Student: What surface does this minibinder cover on its target, a hemerythrin-like domain-containing protein from an unclassified Sulfurovum?

The target sequence, possibly one domain of the protein, is MLDWLLNLLGFGGENRNGYNKGLINELQKEHEQLLGKLEKIQSNMSLLNEYMIKKNIDEFKVELLSYFMKEEFKFHKYLNEFYKADGATLANIKKCEEDLKDMKKDIIAQLDKSMGEDAMFNDKVTKNINNAIYIMKSRSELQNRELVDLYKK

The starting binder is SEKARKRRERREAIPTLKEIILQIAELEGVEVDEDEIDEVLEVEFDTAEDLGFSASTILSRNERLSRKAERLAEEAAQ

Modelled complex:
Amino acid sequence: MLDWLLNLLGFGGENRNGYNKGLINELQKEHEQLLGKLEKIQSNMSLLNEYMIKKNIDEFKVELLSYFMKEEFKFHKYLNEFYKADGATLANIKKCEEDLKDMKKDIIAQLDKSMGEDAMFNDKVTKNINNAIYIMKSRSELQNRELVDLYKK
Amino acid sequence: SEKARKRRERREAIPTLKEIILQIAELEGVEVDEDEIDEVLEVEFDTAEDLGFSASTILSRNERLSRKAERLAEEAAQ
């Protein structure tokens, strides 16, 4: 897949900062792919040593950062510009965005808890990944409920 | 300090990453706005710092983009 940065800059022919009618479906598809990768790490955990599990989590975090940047530049920046003259709606958007930002931090914090050495490493990693999945789903549901219907031409 | 070290690493990484992006744009024939590249890179590094990403996570991004640029340069040479 083309890196989010190259895609944002127009290498894939997409509208850089304008409305993209397929954006919501793209974000939902990429979100489901990210969840699947976390589930893959869990399903392979008994076959991997601690080093490889930590490496897989670090690689996931890079992909997750790319997803967050696409959300920011394609979705949130567009909403803020589109509603810049509608103070009431913009205030609600920014309030929701603060919650979504806090959830981003919580997701990364769960993944980062897995970086120590511990006799119960696999159990802790499983718990941390389950928590990250739950927060990712909750974040997506919040965004879908509060912001997705605002994304229009 | 840790913050000073991170800011120095960022100052060194942004120009290198920008040059990689410009090389890819030239090889792909894509017109880009250098000021937009600067903005996007600054926001990405600000976001990564705010989220507490490690330096290794950021360096991994540069390595992947460098490999893409090398691959594209090899294809152009054929």

Tutor: A largely hydrophobic one: the target's N-terminal W4, L5, L6, L9 and F11, plus its helical L65, M69 and F73, bordered by charged R16, K61 and K77. Every structure and binding effect here is inferred by computation, not observed. Substitutions are always in the binder, and the residues they touch are the target's. Each mutant is built on and compared with the best design so far, the template.

Student: How does E36D/F53L fare?

Tutor: E36 pairs with R16 and touches L9, while loop residue F53 lies against K61 and target L65. The mutant is a far better predicted binder and becomes the template. D36 keeps the salt bridge, and L53 meets K61 and V62. Leucine may fit there more easily than a rigid ring, though either substitution could be responsible.

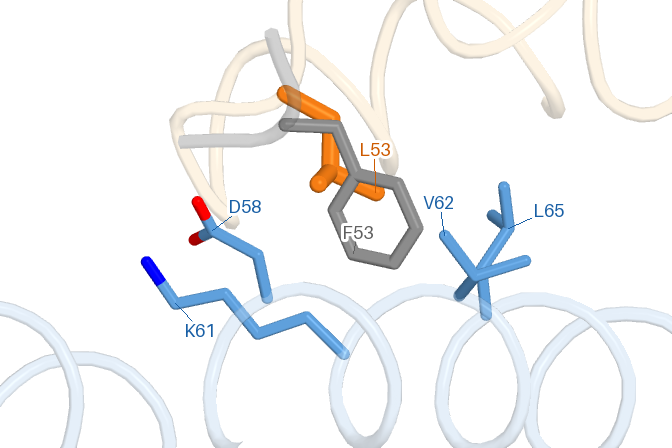
F53L near target D58, K61, V62 and L65, the old binder overlaid on the new pose, with the old side chain gray, the new orange and target residues blue. Here and below, any dashes link polar atoms that lie close in one sampled model; the discussion ignores those that don't recur across predictions.

Student: What about I21V/L53D?

Tutor: I21, in helix 1, rests on L5, L6, L9 and F11, and L53 on K61 and V62. This mutant ranks far worse, with no reliable docked arrangement. Valine probably covers less of the hydrophobic cluster, and aspartate puts charge beside a valine.

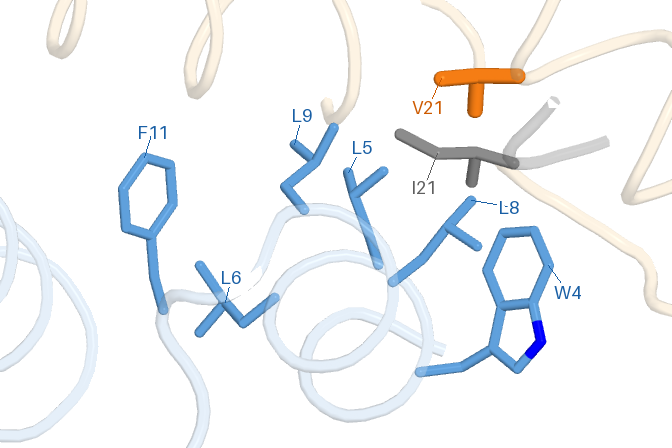
I21V with target W4, L5, L6, L8, L9 and F11.

Student: And L17I/I21W/D36E?

Tutor: L17 grazes L5, I21 sits in that cluster, and D36 pairs with R16. The mutant underperforms in silico. I17 has no lasting contact, W21 keeps only L5 and L9, and E36 loses the salt bridge. Tryptophan may be too bulky, but it is not tested alone.

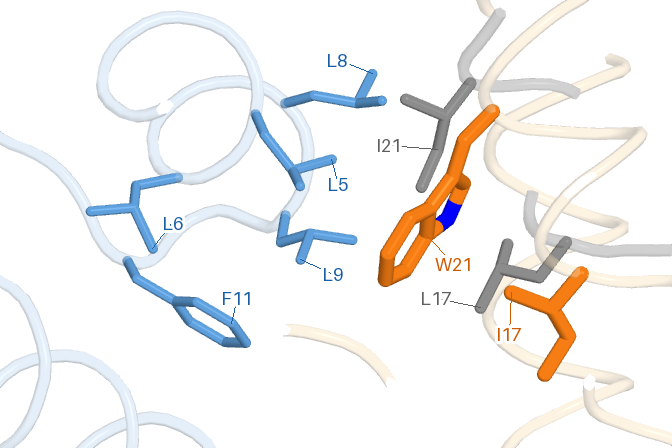
I21W and L17I with target L5, L6, L8, L9 and F11.

Student: In P15A/R64G, neither original residue touches the target consistently. What happens?

Tutor: The pair is predicted to be advantageous and is carried forward. The new residues make no regular contact either, although binder R61 gains a hydrogen bond to S66. Removing proline might steady helix 1, but the effect seems indirect.

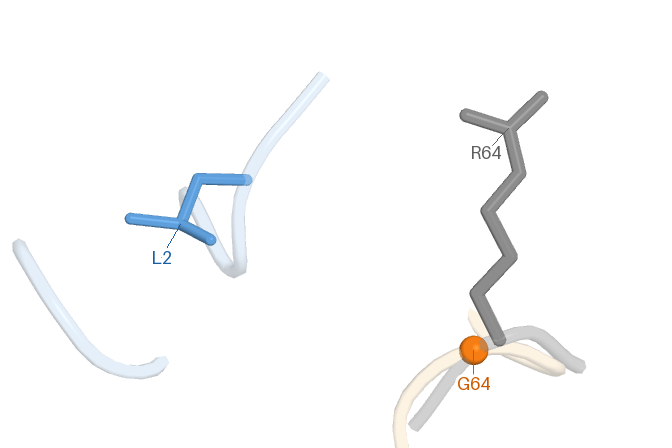
R64G with target L2.

Student: What does I37V/N62V do?

Tutor: I37, in helix 2, leans on L9, and N62, in helix 3, brushes W4 and L5. The mutant is predicted to destabilize the complex greatly. V37 still meets L9, while V62 loses touch. Such modest contact changes leave the size of the drop unexplained.

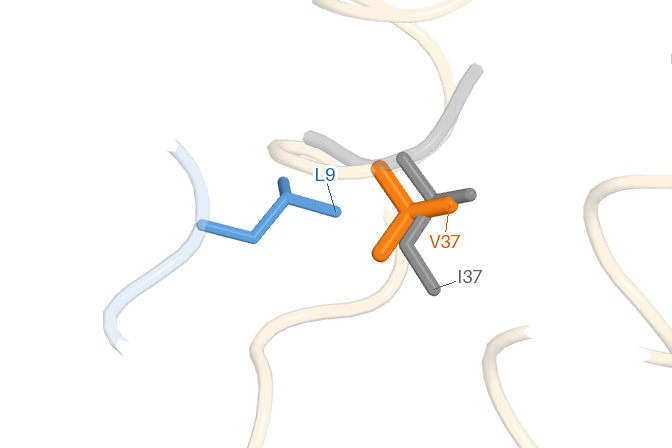
I37V with target L9.

Student: How about L51V/L65F?

Tutor: Binder L51, in helix 2, contacts target K61, L65 and I108, with a backbone hydrogen bond to K61. Binder L65, in helix 3, covers D3 and L6. The mutant is a far poorer predicted binder. V51 meets F68 and I108 but loses K61, while F65 spreads over L2, L5 and L6. Valine may lack the reach, and the ring may crowd the target's N-terminus.

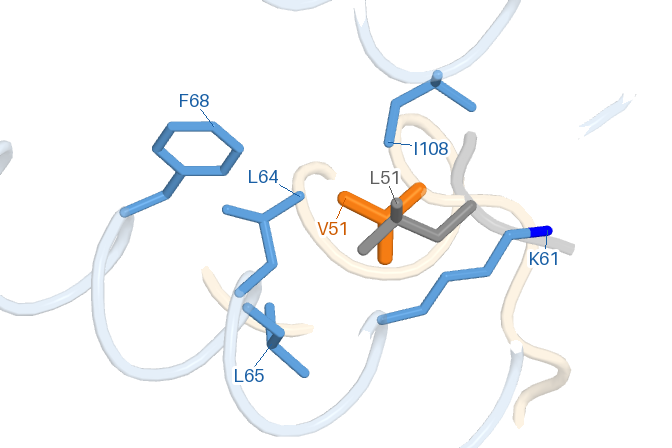
L51V with target K61, L64, L65, F68 and I108.

Student: What if those same two leucines change by L51A/L65I?

Tutor: That is predicted to be severely damaging, and no convincing complex emerges. Alanine presumably cannot span the surface from K61 to I108, though isoleucine's share is unknown.

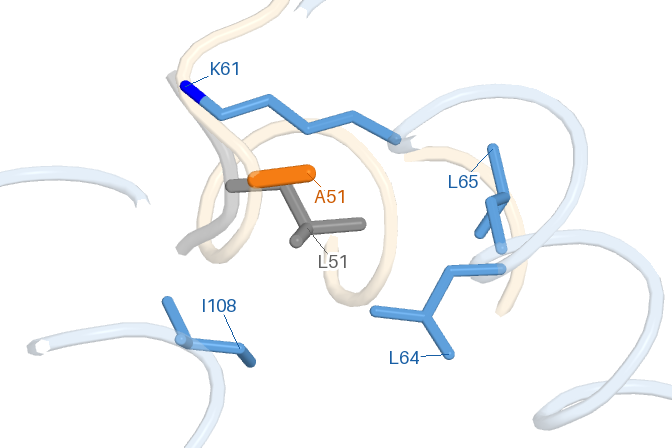
L51A overlaid on the earlier design's pose, with target K61, L64, L65 and I108.

Student: And T47Y/L65Y?

Tutor: T47, in helix 2, touches target L65, and binder L65 lies on D3 and L6. The mutant ranks worse. Y47 adds F68 and M69, while Y65 contacts L2, L5 and L6 and hydrogen-bonds to the backbone of L2 and L5. Extra contacts need not mean a better fit, and one or both rings may be oversized.

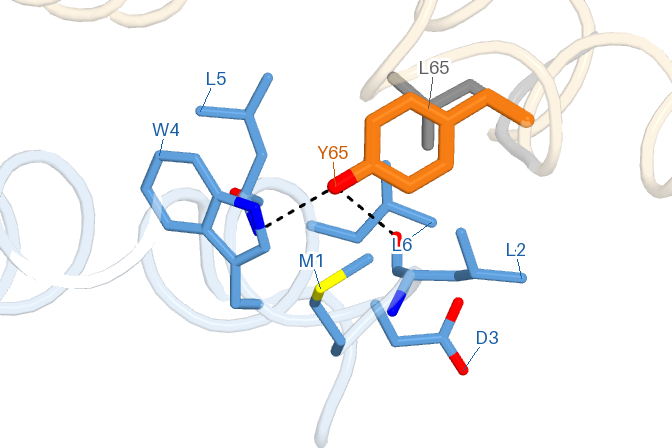
L65Y with the target's M1 through L6.

Student: Where does I21L/N62Q land?

Tutor: In this template I21 touches L6, L9 and F11, and N62 skims W4 and L5. The pair is predicted to be tolerated, with little change, so the template stays. L21 meets L5 and L9, and Q62 skims the same partners as asparagine. Both largely preserve size and chemistry, which likely explains it.

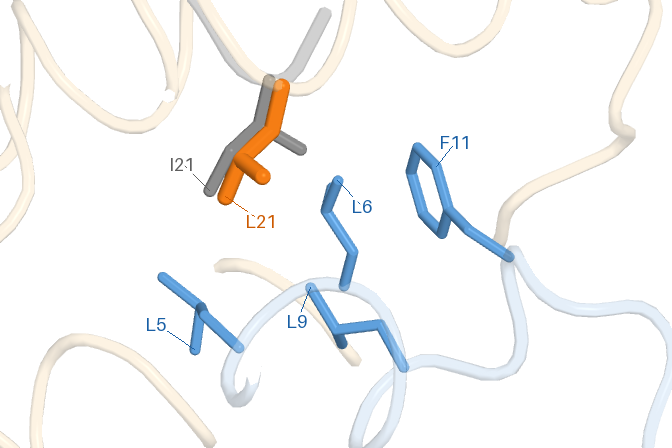
I21L with target L5, L6, L9 and F11.

Student: What comes of E39R/L41A?

Tutor: Both are in helix 2, where E39 forms salt bridges with R16 and K77 and rests on F73, and L41 grazes L5. The mutant underperforms badly in silico. R39 only brushes F73 and K77, A41 loses contact, and the binder shifts, taking I21 off L6 and F11. Lost packing may matter as much as reversed charge.

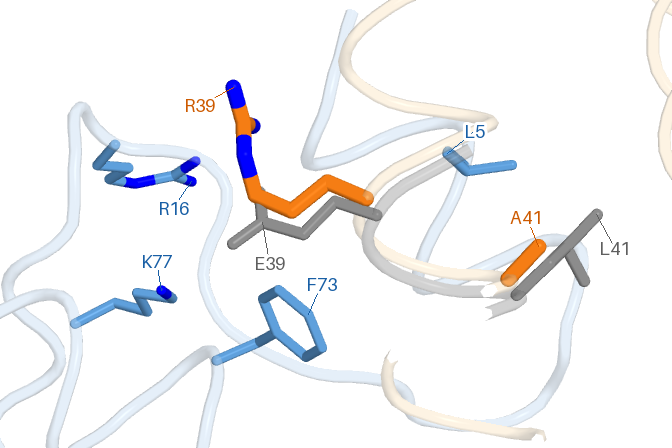
E39R and L41A with target L5, R16, F73 and K77.

Student: And L41F/A48H/L51V?

Tutor: L41 lightly touches L5, A48 lightly touches target L65, and L51 holds its site by K61. The mutant ranks far worse. F41 and H48 find no stable partner, and V51 just skims K105, I108 and D112. The binder moves and I21 leaves L6, L9 and F11, perhaps because helix 2 no longer seats properly.

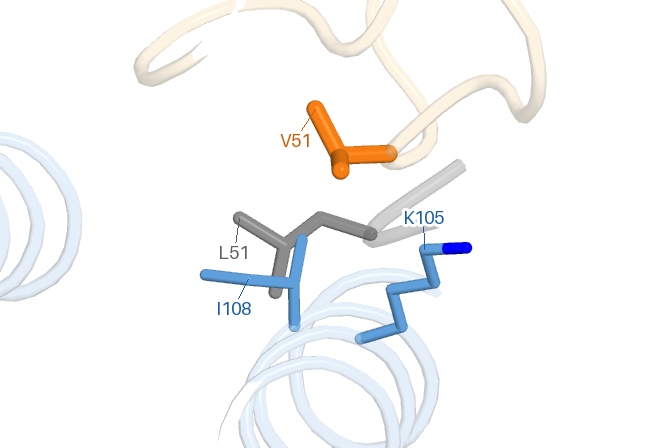
L51V with target K105 and I108, the old binder overlaid on the new pose.

Student: What is the prediction for A25P/E39S?

Tutor: A25, in helix 1, sits against F11, and E39 has its salt bridges and F73. The mutant is a poorer predicted binder. P25 loses F11, S39 scarcely reaches F73 or K77, and the binder again slips. Proline may distort the helix, and serine is probably too short.

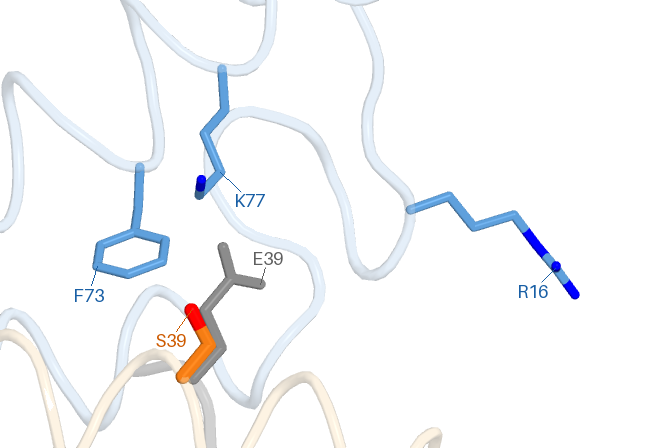
E39S with target R16, F73 and K77.

Student: How does I37G/R61M/L65Q do?

Tutor: I37 covers L9, binder L65 covers D3 and L6, and R61, in helix 3, touches W4 and V62 and hydrogen-bonds to S66. The combination is predicted to be highly damaging, leaving no trustworthy pose. Glycine and glutamine both remove hydrophobic surface, a plausible cause, though the three effects cannot be separated.

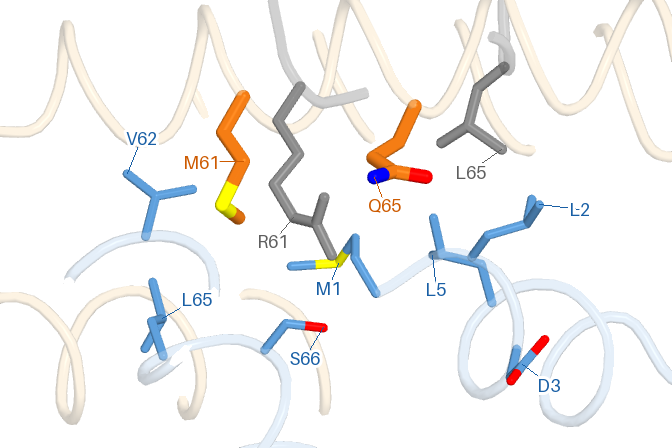
R61M and L65Q with target M1, L2, D3, L5, V62, L65 and S66.

Student: What about E39Y/E44A?

Tutor: E39 links R16, K77 and F73, while E44, further along helix 2, lies across target W4, L65 and M69. The mutant underperforms in silico. Y39 keeps only F73, and A44 only M69. Glutamate's carbon chain can itself cover nonpolar groups, which alanine probably cannot match.

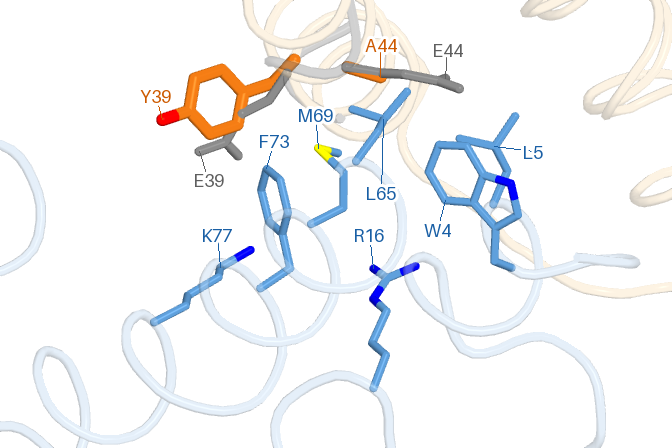
E44A and E39Y with target W4, L5, R16, L65, M69, F73 and K77.

Student: And V43T/N62H/L65V?

Tutor: V43, in helix 2, contacts M69 and F73, N62 skims W4 and L5, and binder L65 covers D3 and L6. The mutant outperforms the template in silico and replaces it. T43 and V65 keep their predecessors' partners, while H62 settles against W4 and L5 and hydrogen-bonds to D3. A polar ring plausibly suits that mixed surface, but histidine cannot take sole credit.

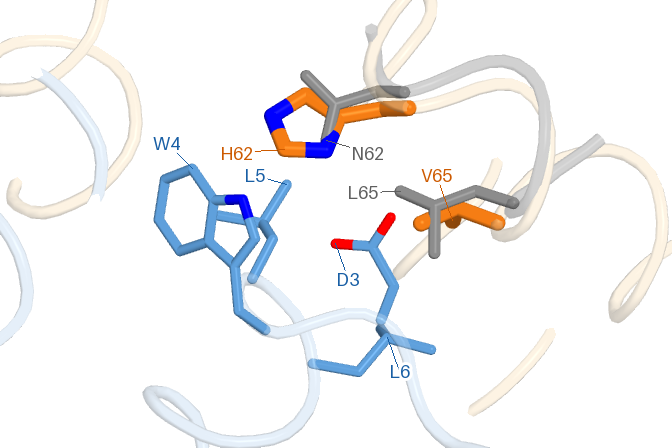
N62H and L65V with target D3, W4, L5 and L6.

Student: What does E31R/E39K do?

Tutor: Loop residue E31 has no regular partner, and E39 now touches F73 and pairs with K77. The mutant ranks about the same, so the template stays. R31 grazes R16, and K39 keeps F73 without the salt bridge. That bridge therefore looks dispensable here, with lysine's long chain perhaps supplying enough packing.

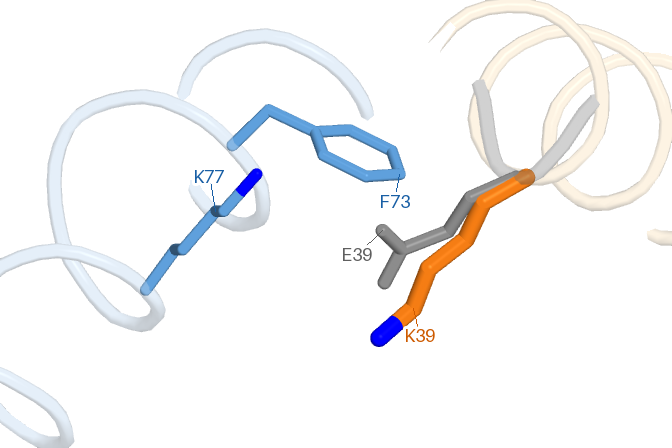
E39K with target F73 and K77.

Student: How about E28L/A48M?

Tutor: E28, in helix 1, just reaches F11, and A48 just reaches target L65. The pair is predicted to destabilize the complex severely, and no dependable pose results. Such light contacts explain little, though position 48 may lack room for methionine, as perhaps for histidine.

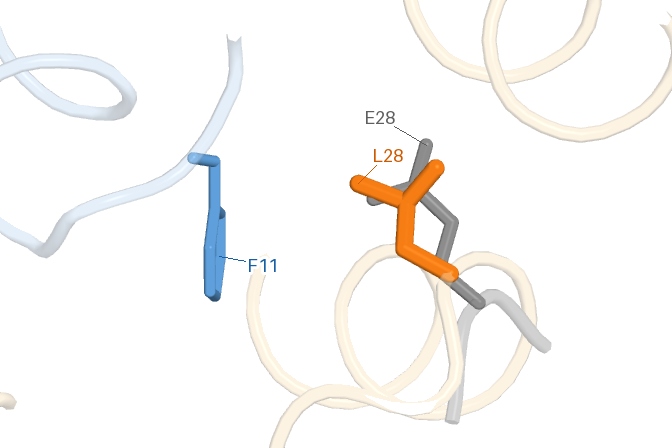
E28L with target F11.

Student: And T47L/R61N?

Tutor: T47 touches target L65, and R61 touches V62. This mutant is a better predicted binder and becomes the template. L47 keeps target L65 and adds F68, while N61 retains V62. Leucine may fill this hydrophobic spot without tyrosine's bulk, although asparagine could also contribute.

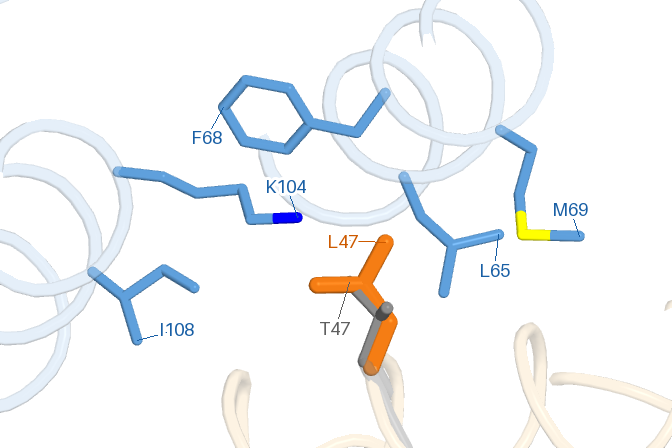
T47L with target L65, F68, M69, K104 and I108.

Student: Which design is best overall?

Tutor: That last one. It carries P15A/E36D/V43T/T47L/F53L/R61N/N62H/R64G/L65V, has a confidently modelled interface and ranks far better than the start.

Its sequence is SEKARKRRERREAIATLKEIILQIAELEGVEVDEDDIDEVLETEFDLAEDLGLSASTILSNHEGVSRKAERLAEEAAQ

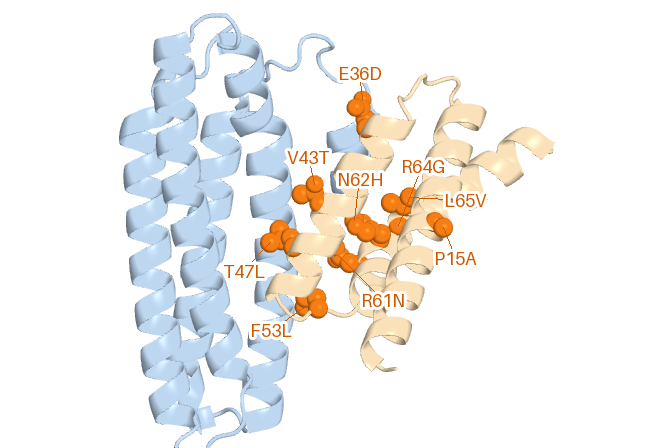
The whole final complex, with the target pale blue, the binder pale orange and side chains that differ from the start as orange spheres.

Student: So what does this target want from a binder?

Tutor: The predictions favor medium-sized aliphatic side chains on two patches. Binder I21, I24, A25, V30 and I37 cover the target's L5, L6, L9 and F11, with leucine tolerated at 21. Binder L47, L51 and L53 cover the target's K61, V62, L65, F68 and I108. Between them, the binder's V40 and T43, with long chains at 39 and 44, lie over target M69 and F73. At the target's N-terminus, the favored design has a hydrogen-bonding histidine at binder position 62 and a compact valine at 65.

The predictions disfavor mutants that shrink binder positions 21, 37, 44 or 51, enlarge 48, put aromatic rings at 21, 47 or 65, charge 53, or place proline at 25. Since substitutions always come in combination, each preference remains an inference.